The starting design was a 64-residue minibinder against a DNA-binding helix-turn-helix protein from Lachnospiraceae.

Target sequence: MEYPVLDAKATGARIKEIRKAYHIKVEEIARFMGFESDQAVYKWQRGDSLPTVDNLYALSRLFGTSVDDILRGSREKDESSSLPVYRDFYETKLAG

Starting design: MTLEELFEEAERLGKEGKYKEEAEVIKRILEMIKGMKDRDLLERAFALKRAAAKNKELAKAINQ

A model of the two together, with the target as the first chain:
């Protein structure tokens, strides 16, 4: 198996995808992180930088996903785009 | 309405499937705590927002 490498552009696109799916604004992410501005979050989404480990942990809490579900690597793009992790989502009973 | 009452109302609305109303209550919660640096309240509010979005997507999938 080749050594996996992170894809900052794909990771940033994934962050944008998840936040849009949950209707979370960029400013709300920045506020959750305690940032003074939303510039860092826009840089992540563009792939200009990766979140730090602490940022990824906070994002996983905010998104209710694993850190691994947020990160995209060169080898994971082909398989990790499937949604087996969402079986708990579909199996969760609606309270109402 | 108190902050706790708003959290309870959002949860009730989500259980009743009133997702648009739930989203409005969550928006009020986020506005009410905007100046506070209470990380636990922020996490709780975003947990409601995630649950609302997931429930709405599930309802759409069932209806298709």
């Amino acid at each position: 198996m080749e050594y996996p490498v992170l894809d900052a552009k794909a990771t940033g696109a994934r962050i944008k995808e998840i936040r849009k799916a949950y209707h979370i604004k960029v400013e709300e992410i920045a506020r959750f992180m305690g940032f003074e501005s939303d510039q860092a979050v826009y840089k992540w989404q563009r792939g200009d930088s990766l979140p730090t480990v602490d940022n990824l942990y906070a994002l996983s809490r905010l998104f209710g996903t694993s850190v691994d579900d947020i990160l995209r690597g060169s080898r994971e793009k082909d398989e990790s785009s499937s949604l087996p992790v969402y079986r708990d989502f579909y199996e969760t009973k609606l309270a109402g | 309405m108190t902050l706790e009452e708003l959290f309870e109302e959002a949860e009730r609305l989500g259980k009743e499937g009133k997702y648009k109303e739930e989203a409005e209550v969550i928006k009020r919660i986020l506005e009410m705590i905007k100046g506070m640096k209470d990380r636990d309240l922020l996490e709780r509010a975003f947990a409601l927002k995630r649950a609302a979005a997931k429930n709405k997507e599930l309802a759409k999938a069932i209806n298709q």

Every structure and every effect on binding reported here came from computation rather than experiment.

The binder met the target mainly through helix 3. Its Leu42, with loop residue Lys34, rested against target Arg31, while its Glu43 touched target Phe32 and formed a salt bridge with target Arg61. Binder Phe46 lay among target Glu28, Phe32 and Leu62, and binder Lys49 paired with target Glu28 and hydrogen-bonded to the backbone of target His23. Binder Arg50 bonded to the target backbone at Arg61 and Leu62 and, with binder Ala53 and Lys54, flanked target Tyr22. Further along, binder Leu58 reached target Tyr90 and Leu94.

Each variant below carried substitutions in the binder and was compared with the reference, the best design up to that point.

## Variant 1: positions 30 and 53

Together, Leu30→Ala and Ala53→Thr were expected to strengthen the complex, and both were carried forward. In helix 2, Ala30 grazed only target Glu28, where leucine had also brushed Arg31. Thr53 stayed against target Tyr22 and added a hydrogen bond to the backbone of target Ala21. Elsewhere, binder Met36 and Arg39 gained contacts, while Lys34, Glu43 and Lys54 lost some. Neither substitution could be credited alone.

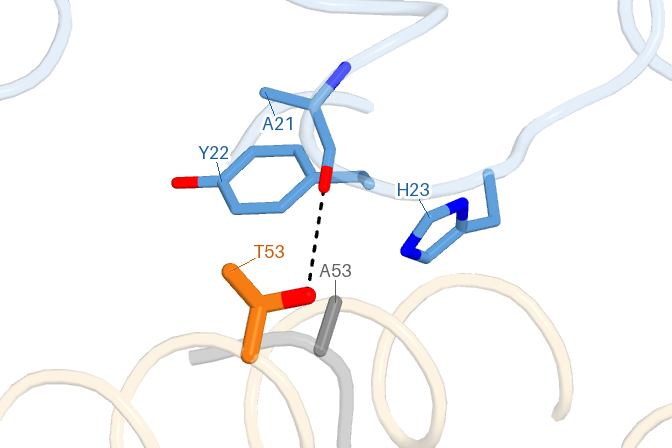
Ala53→Thr beside target Ala21, Tyr22 and His23, with the old side chain gray, the new one orange and target residues blue. Throughout, dashed lines are the polar contacts of just the one model drawn; the description keeps to bonds found in a majority of the models.

## Variant 2: position 46

The Phe46→Leu variant was predicted to bind better than the reference and replaced it. Leucine kept the contacts with target Ile24, Glu28 and Leu62 but gave up target Phe32, which binder Glu43 now touched. Binder Leu42 also reached target Glu28. The smaller side chain may have let the helix settle more snugly, outweighing lost backbone hydrogen bonds and the broken salt bridge to target Arg61.

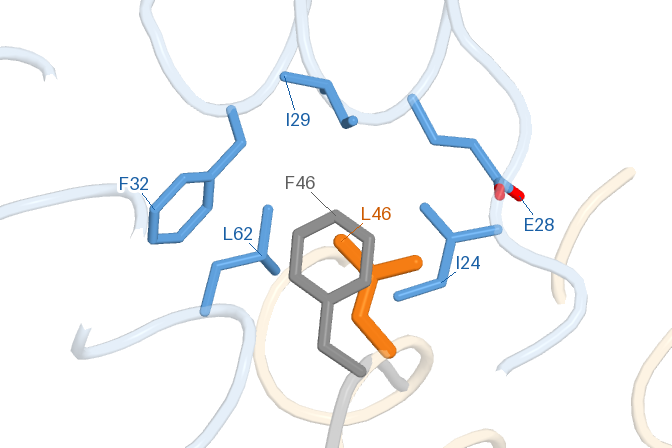
Phe46→Leu among target Ile24, Glu28, Ile29, Phe32 and Leu62.

## Variant 3: positions 50 and 53

Arg50→His with Thr53→Val gave a much looser predicted binder, and the reference stood. Both original residues had touched target Tyr22, and arginine had also reached target Phe63 and the backbone of target Leu62. The variant could not be placed reliably. Histidine may be too short to span that site, although this pair did not separate the two effects.

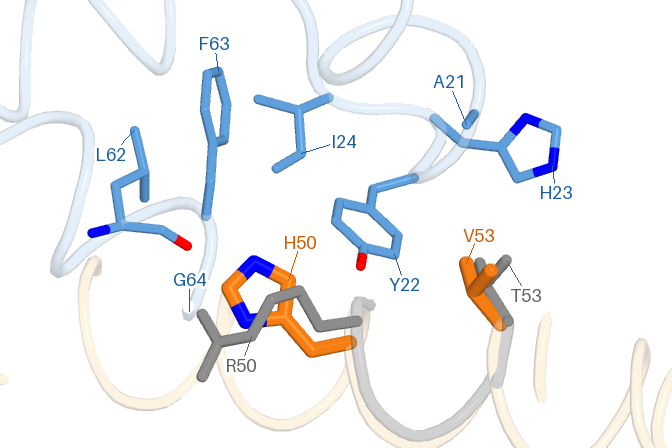
Arg50→His and Thr53→Val laid onto the earlier pose, near target Tyr22, Leu62 and Phe63.

## Variant 4: position 47

With Ala47→Ile, the binder was predicted to hold the target more strongly, and the substitution was kept. Neither residue at this helix 3 position contacted the target consistently, but binder Arg50 gained a hydrogen bond to the backbone of target Arg61. The benefit was presumably indirect, perhaps through altered packing within the binder.

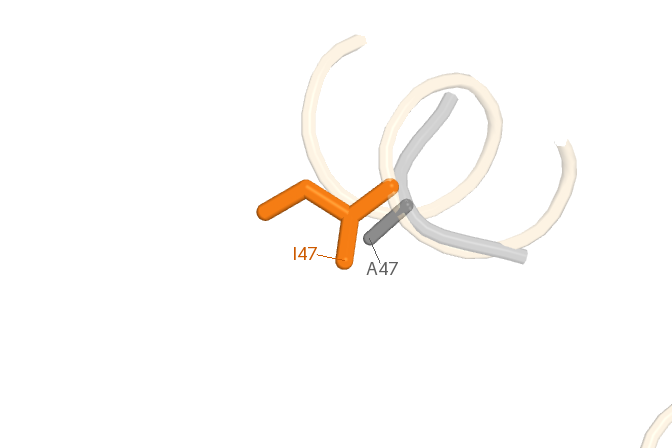
Ala47→Ile, with no target residue close enough to be drawn.

## Variant 5: positions 35 and 42

Gly35→Asp with Leu42→Trp was expected to weaken the complex greatly and was not retained. Asp35 brushed target Arg31 from a loop position that had made no lasting contact. Trp42 kept leucine's partners, target Glu28, Arg31 and Phe32, and bonded to the Glu28 backbone. However, the binder shifted and its Leu46 lost target Ile24. Either the bulky ring or the loss of a flexible glycine could have been responsible.

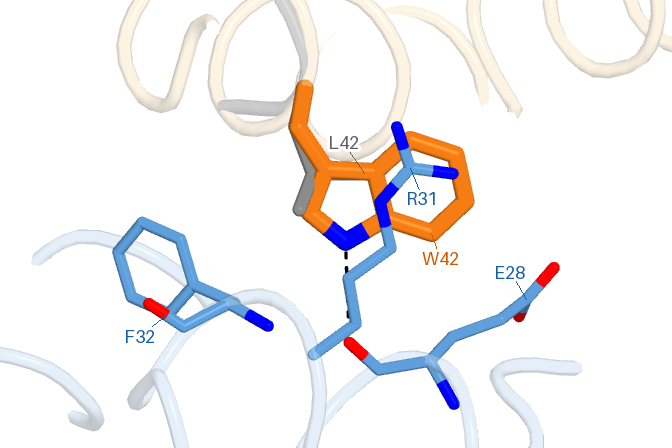
Leu42→Trp near target Glu28, Arg31 and Phe32, with the old binder laid onto the new pose.

## Variant 6: positions 34 and 42

The variant combining Lys34→Ser and Leu42→Trp had far worse computed binding than the reference and was dropped. Serine removed a positive charge near target Lys25 and made a backbone hydrogen bond with target Arg31, while Trp42 met the same residues as leucine. The pose shifted, and binder Lys37 and Glu43 formed salt bridges with target Glu36 and Arg61, respectively. These apparently favorable contacts did not explain the decline.

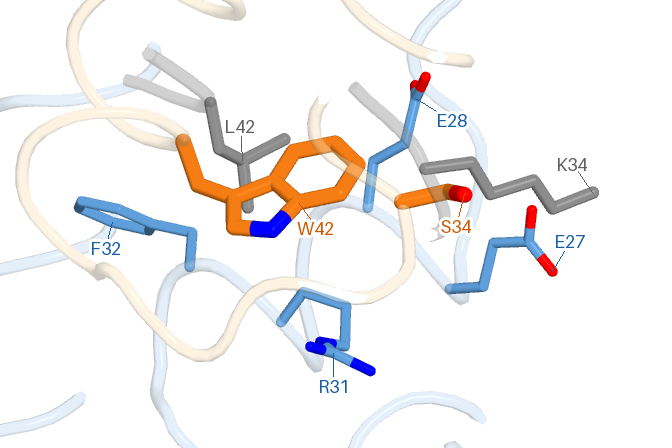
Leu42→Trp and Lys34→Ser beside target Glu27, Glu28, Arg31 and Phe32.

## Variant 7: position 49

Lys49→Tyr made the modelled binding much looser and was rejected. Lysine had lain along target Ile24, bonded to the backbone of target His23 and paired with target Glu28. No dependable pose emerged for the variant. A rigid, neutral ring probably could not replace a flexible chain ending in a positive charge.

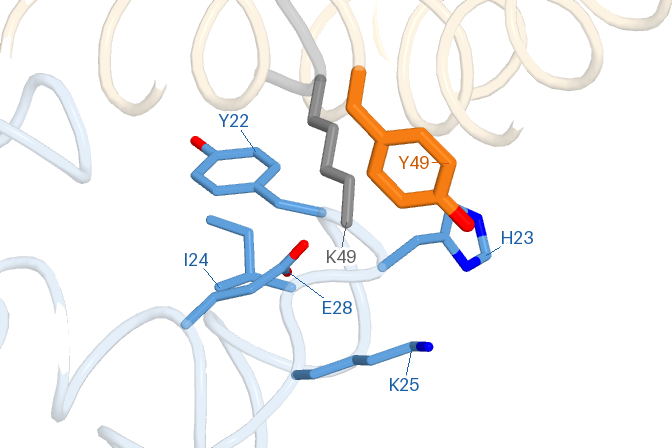
Lys49→Tyr laid onto the earlier pose, near target His23, Ile24 and Glu28.

## Variant 8: positions 42 and 57

With Leu42→Trp and Glu57→Ala, the design was predicted to bind far less strongly, and neither was kept. Trp42 again met target Glu28, Arg31 and Phe32, and position 57 had no stable target contact before or after. Binder Arg39 and Glu43 even gained polar contacts. Tryptophan was common to three poor variants, suggesting that it was too large here, but it was not tested alone.

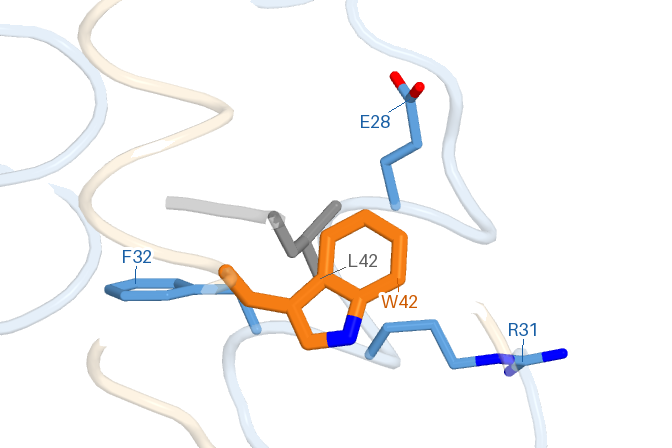
Leu42→Trp against target Glu28, Arg31 and Phe32.

## Variant 9: position 53

Thr53→Val was expected to strengthen the complex and entered the reference. Valine kept the contact with target Tyr22 but lost the hydrogen bond to target Ala21. It resembles threonine in shape, with a methyl replacing the hydroxyl, so nonpolar packing against the ring apparently mattered more than that bond. This also pointed to Arg50→His as the likely liability in variant 3.

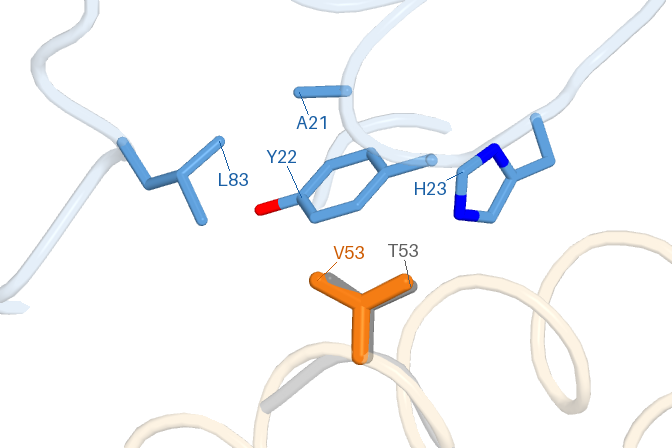
Thr53→Val near target Ala21, Tyr22, His23 and Leu83, with the old binder laid onto the new pose.

## Variant 10: position 46

The Leu46→Tyr variant was computed to bind far worse than the reference, so leucine stayed. Leucine had fitted against target Ile24, Glu28 and Leu62, whereas the variant's placement was uncertain. Given the earlier preference for leucine over phenylalanine, this site seemed less suited to an aromatic ring, and burying a hydroxyl may have added to the cost.

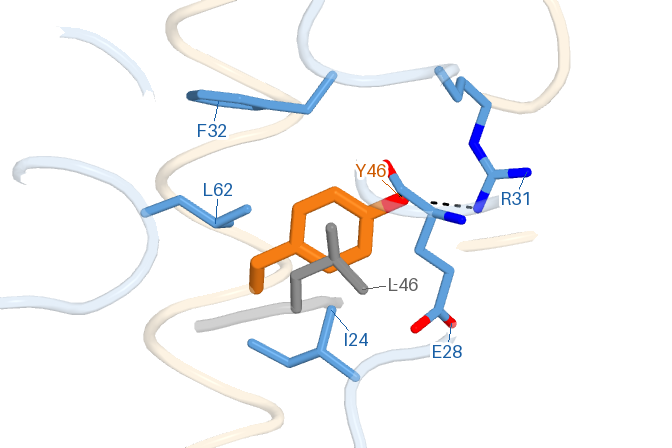
Leu46→Tyr among target Ile24, Glu28, Arg31, Phe32 and Leu62.

## Variant 11: position 43

Glu43→Lys yielded a looser predicted binder and was not adopted. Both side chains touched target Phe32, but binder Arg39 lost its contact with that ring. The reversed charge may have been unfavorable near binder Arg39 and target Arg61, the glutamate's partner in some earlier models.

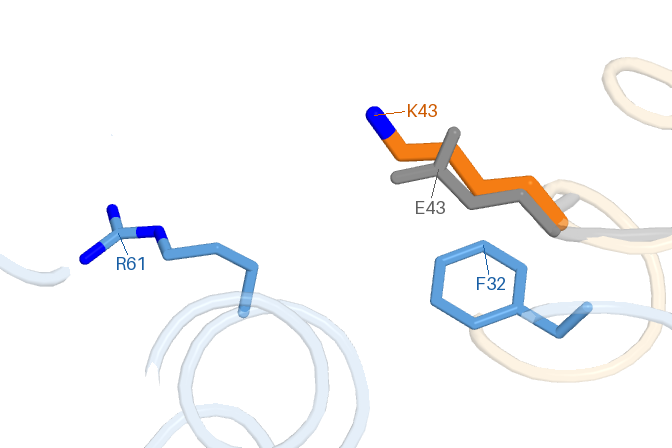
Glu43→Lys beside target Phe32 and Arg61.

## Variant 12: position 30

With Ala30→Leu, which restored the starting residue, the design was predicted to bind less strongly, and alanine remained. Leucine pressed against target Glu28, which alanine had only grazed, and binder Lys49 gained contact with target His23. Added contact thus brought no benefit, possibly because leucine crowded the glutamate that paired with Lys49.

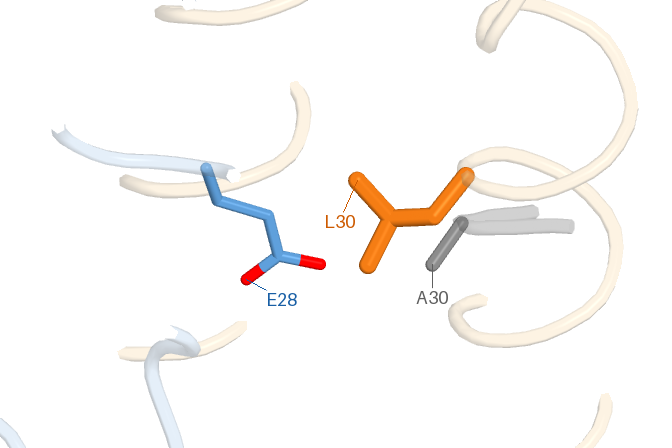
Ala30→Leu next to target Glu28.

## Variant 13: position 30

Ala30→Asn was expected to weaken the complex greatly and was discarded. Like alanine, asparagine only skimmed target Glu28, but binder Leu42 lost its contact with that residue. Both larger replacements had now fared worse than alanine, and asparagine's polarity and weaker tendency to form helices may explain its heavier penalty.

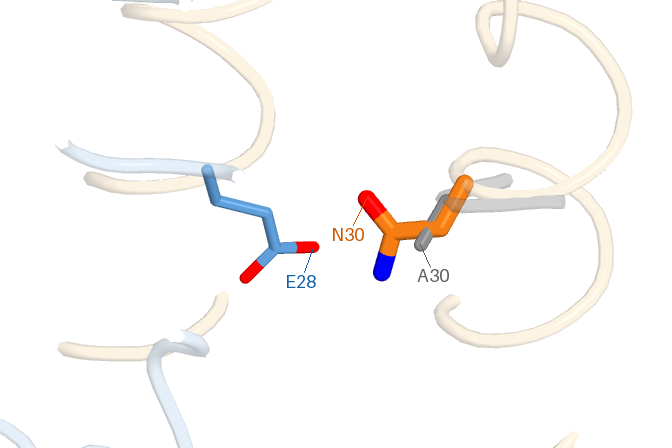
Ala30→Asn next to target Glu28.

## Variant 14: positions 33 and 57

The variant carrying Ile33→Ser and Glu57→Asp had far worse predicted binding, leaving the reference unchanged. Ile33, in helix 2, had made a backbone hydrogen bond with target Arg31, while Glu57 had no regular partner on the target. The variant found no reliable pose. Serine may have loosened the binder's own packing, or aspartate may have destabilized helix 3.

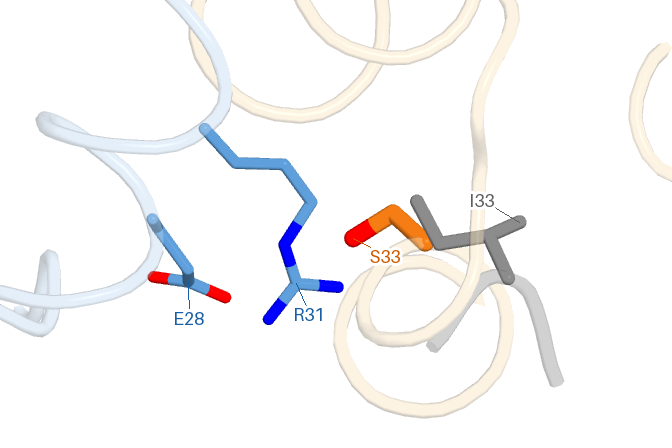
Ile33→Ser near target Glu28 and Arg31.

## Variant 15: position 58

Leu58→Ile left the modelled binding about as tight as before, and the reference kept leucine. Although this position had touched the target in the starting design, neither isomer now did so consistently, in keeping with the neutral outcome.

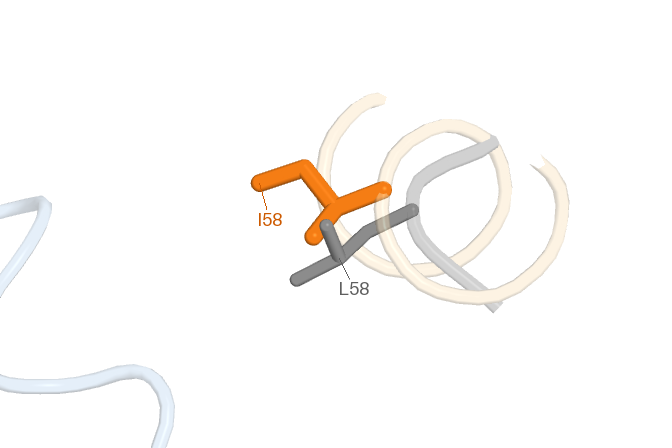
Leu58→Ile, with no target residue near enough to be drawn.

## Variant 16: position 49

With Lys49→Ala, the design was predicted to bind far less strongly, and lysine was retained. The substitution removed the side chain that had engaged target His23, Ile24 and Glu28, and the binder could no longer be positioned with confidence. Since both a small and a large replacement fared badly, lysine's charge and reach were probably what mattered.

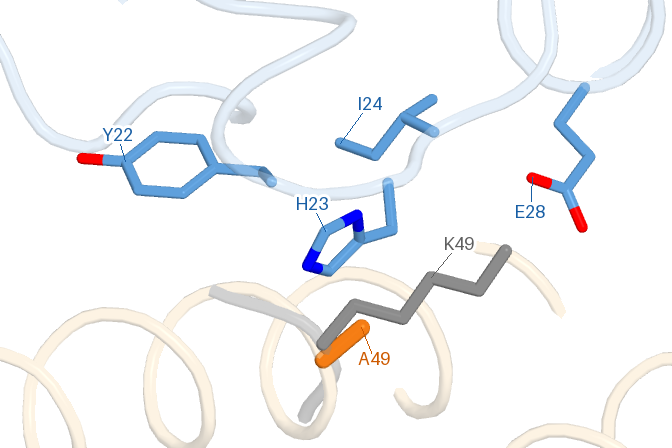
Lys49→Ala laid onto the earlier pose, near target Tyr22, His23, Ile24 and Glu28.

## Variant 17: position 34

Lys34→Tyr was expected to weaken the complex greatly and was not carried forward. From this loop position, both residues made only glancing contact with target Glu27 and Arg31, so the contacts did not account for the loss.

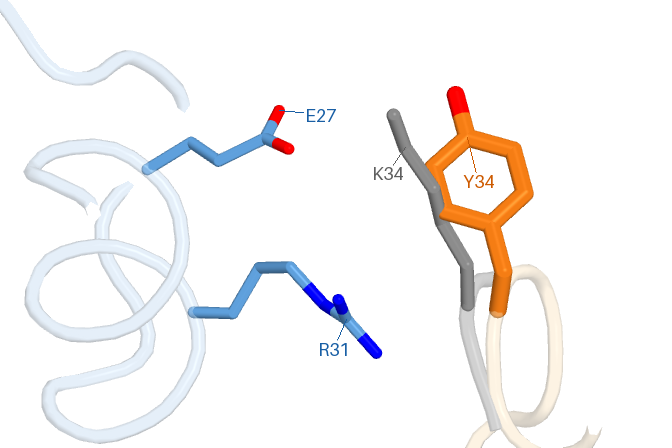
Lys34→Tyr near target Glu27 and Arg31.

## The final design and the target's preferences

Variant 9 was the best design overall, carrying Leu30→Ala, Phe46→Leu, Ala47→Ile and Ala53→Val. Its predicted binding was far better than that of the starting design, and its interface was modelled with confidence.

Final design: MTLEELFEEAERLGKEGKYKEEAEVIKRIAEMIKGMKDRDLLERALILKRAAVKNKELAKAINQ

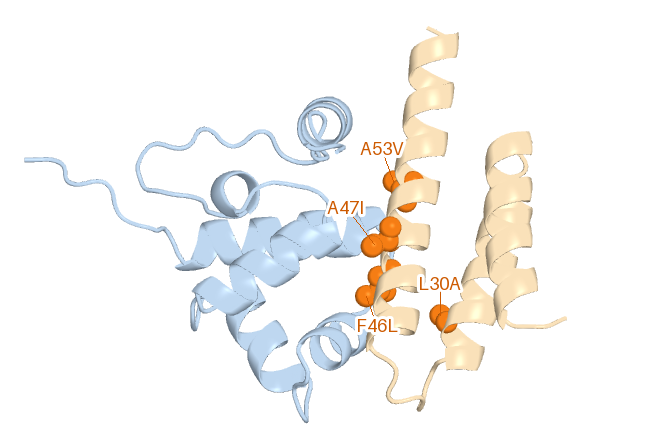
The whole final complex, with the target pale blue, the binder pale orange and side chains that differ from the start as orange spheres.

The predictions favored an interface carried by binder helix 3. At its center were a medium-sized aliphatic residue, Leu46, against target Ile24, Glu28 and Leu62, and a long, positive Lys49 reaching target Glu28 and the His23 backbone. A small nonpolar Val53 suited target Tyr22, and binder Arg50 appeared to be needed to reach the target backbone at Arg61 and Leu62. Binder Arg39, Leu42 and Glu43 covered target Phe32. Outside the main contacts, alanine was preferred at binder position 30 and isoleucine at 47.

The predictions disfavored aromatic rings at binder position 46, loss of the lysine at 49, larger residues at 30, lysine at 43 and tyrosine at 34. Tryptophan at 42 and histidine at 50 also looked best avoided, although that evidence came only from paired substitutions.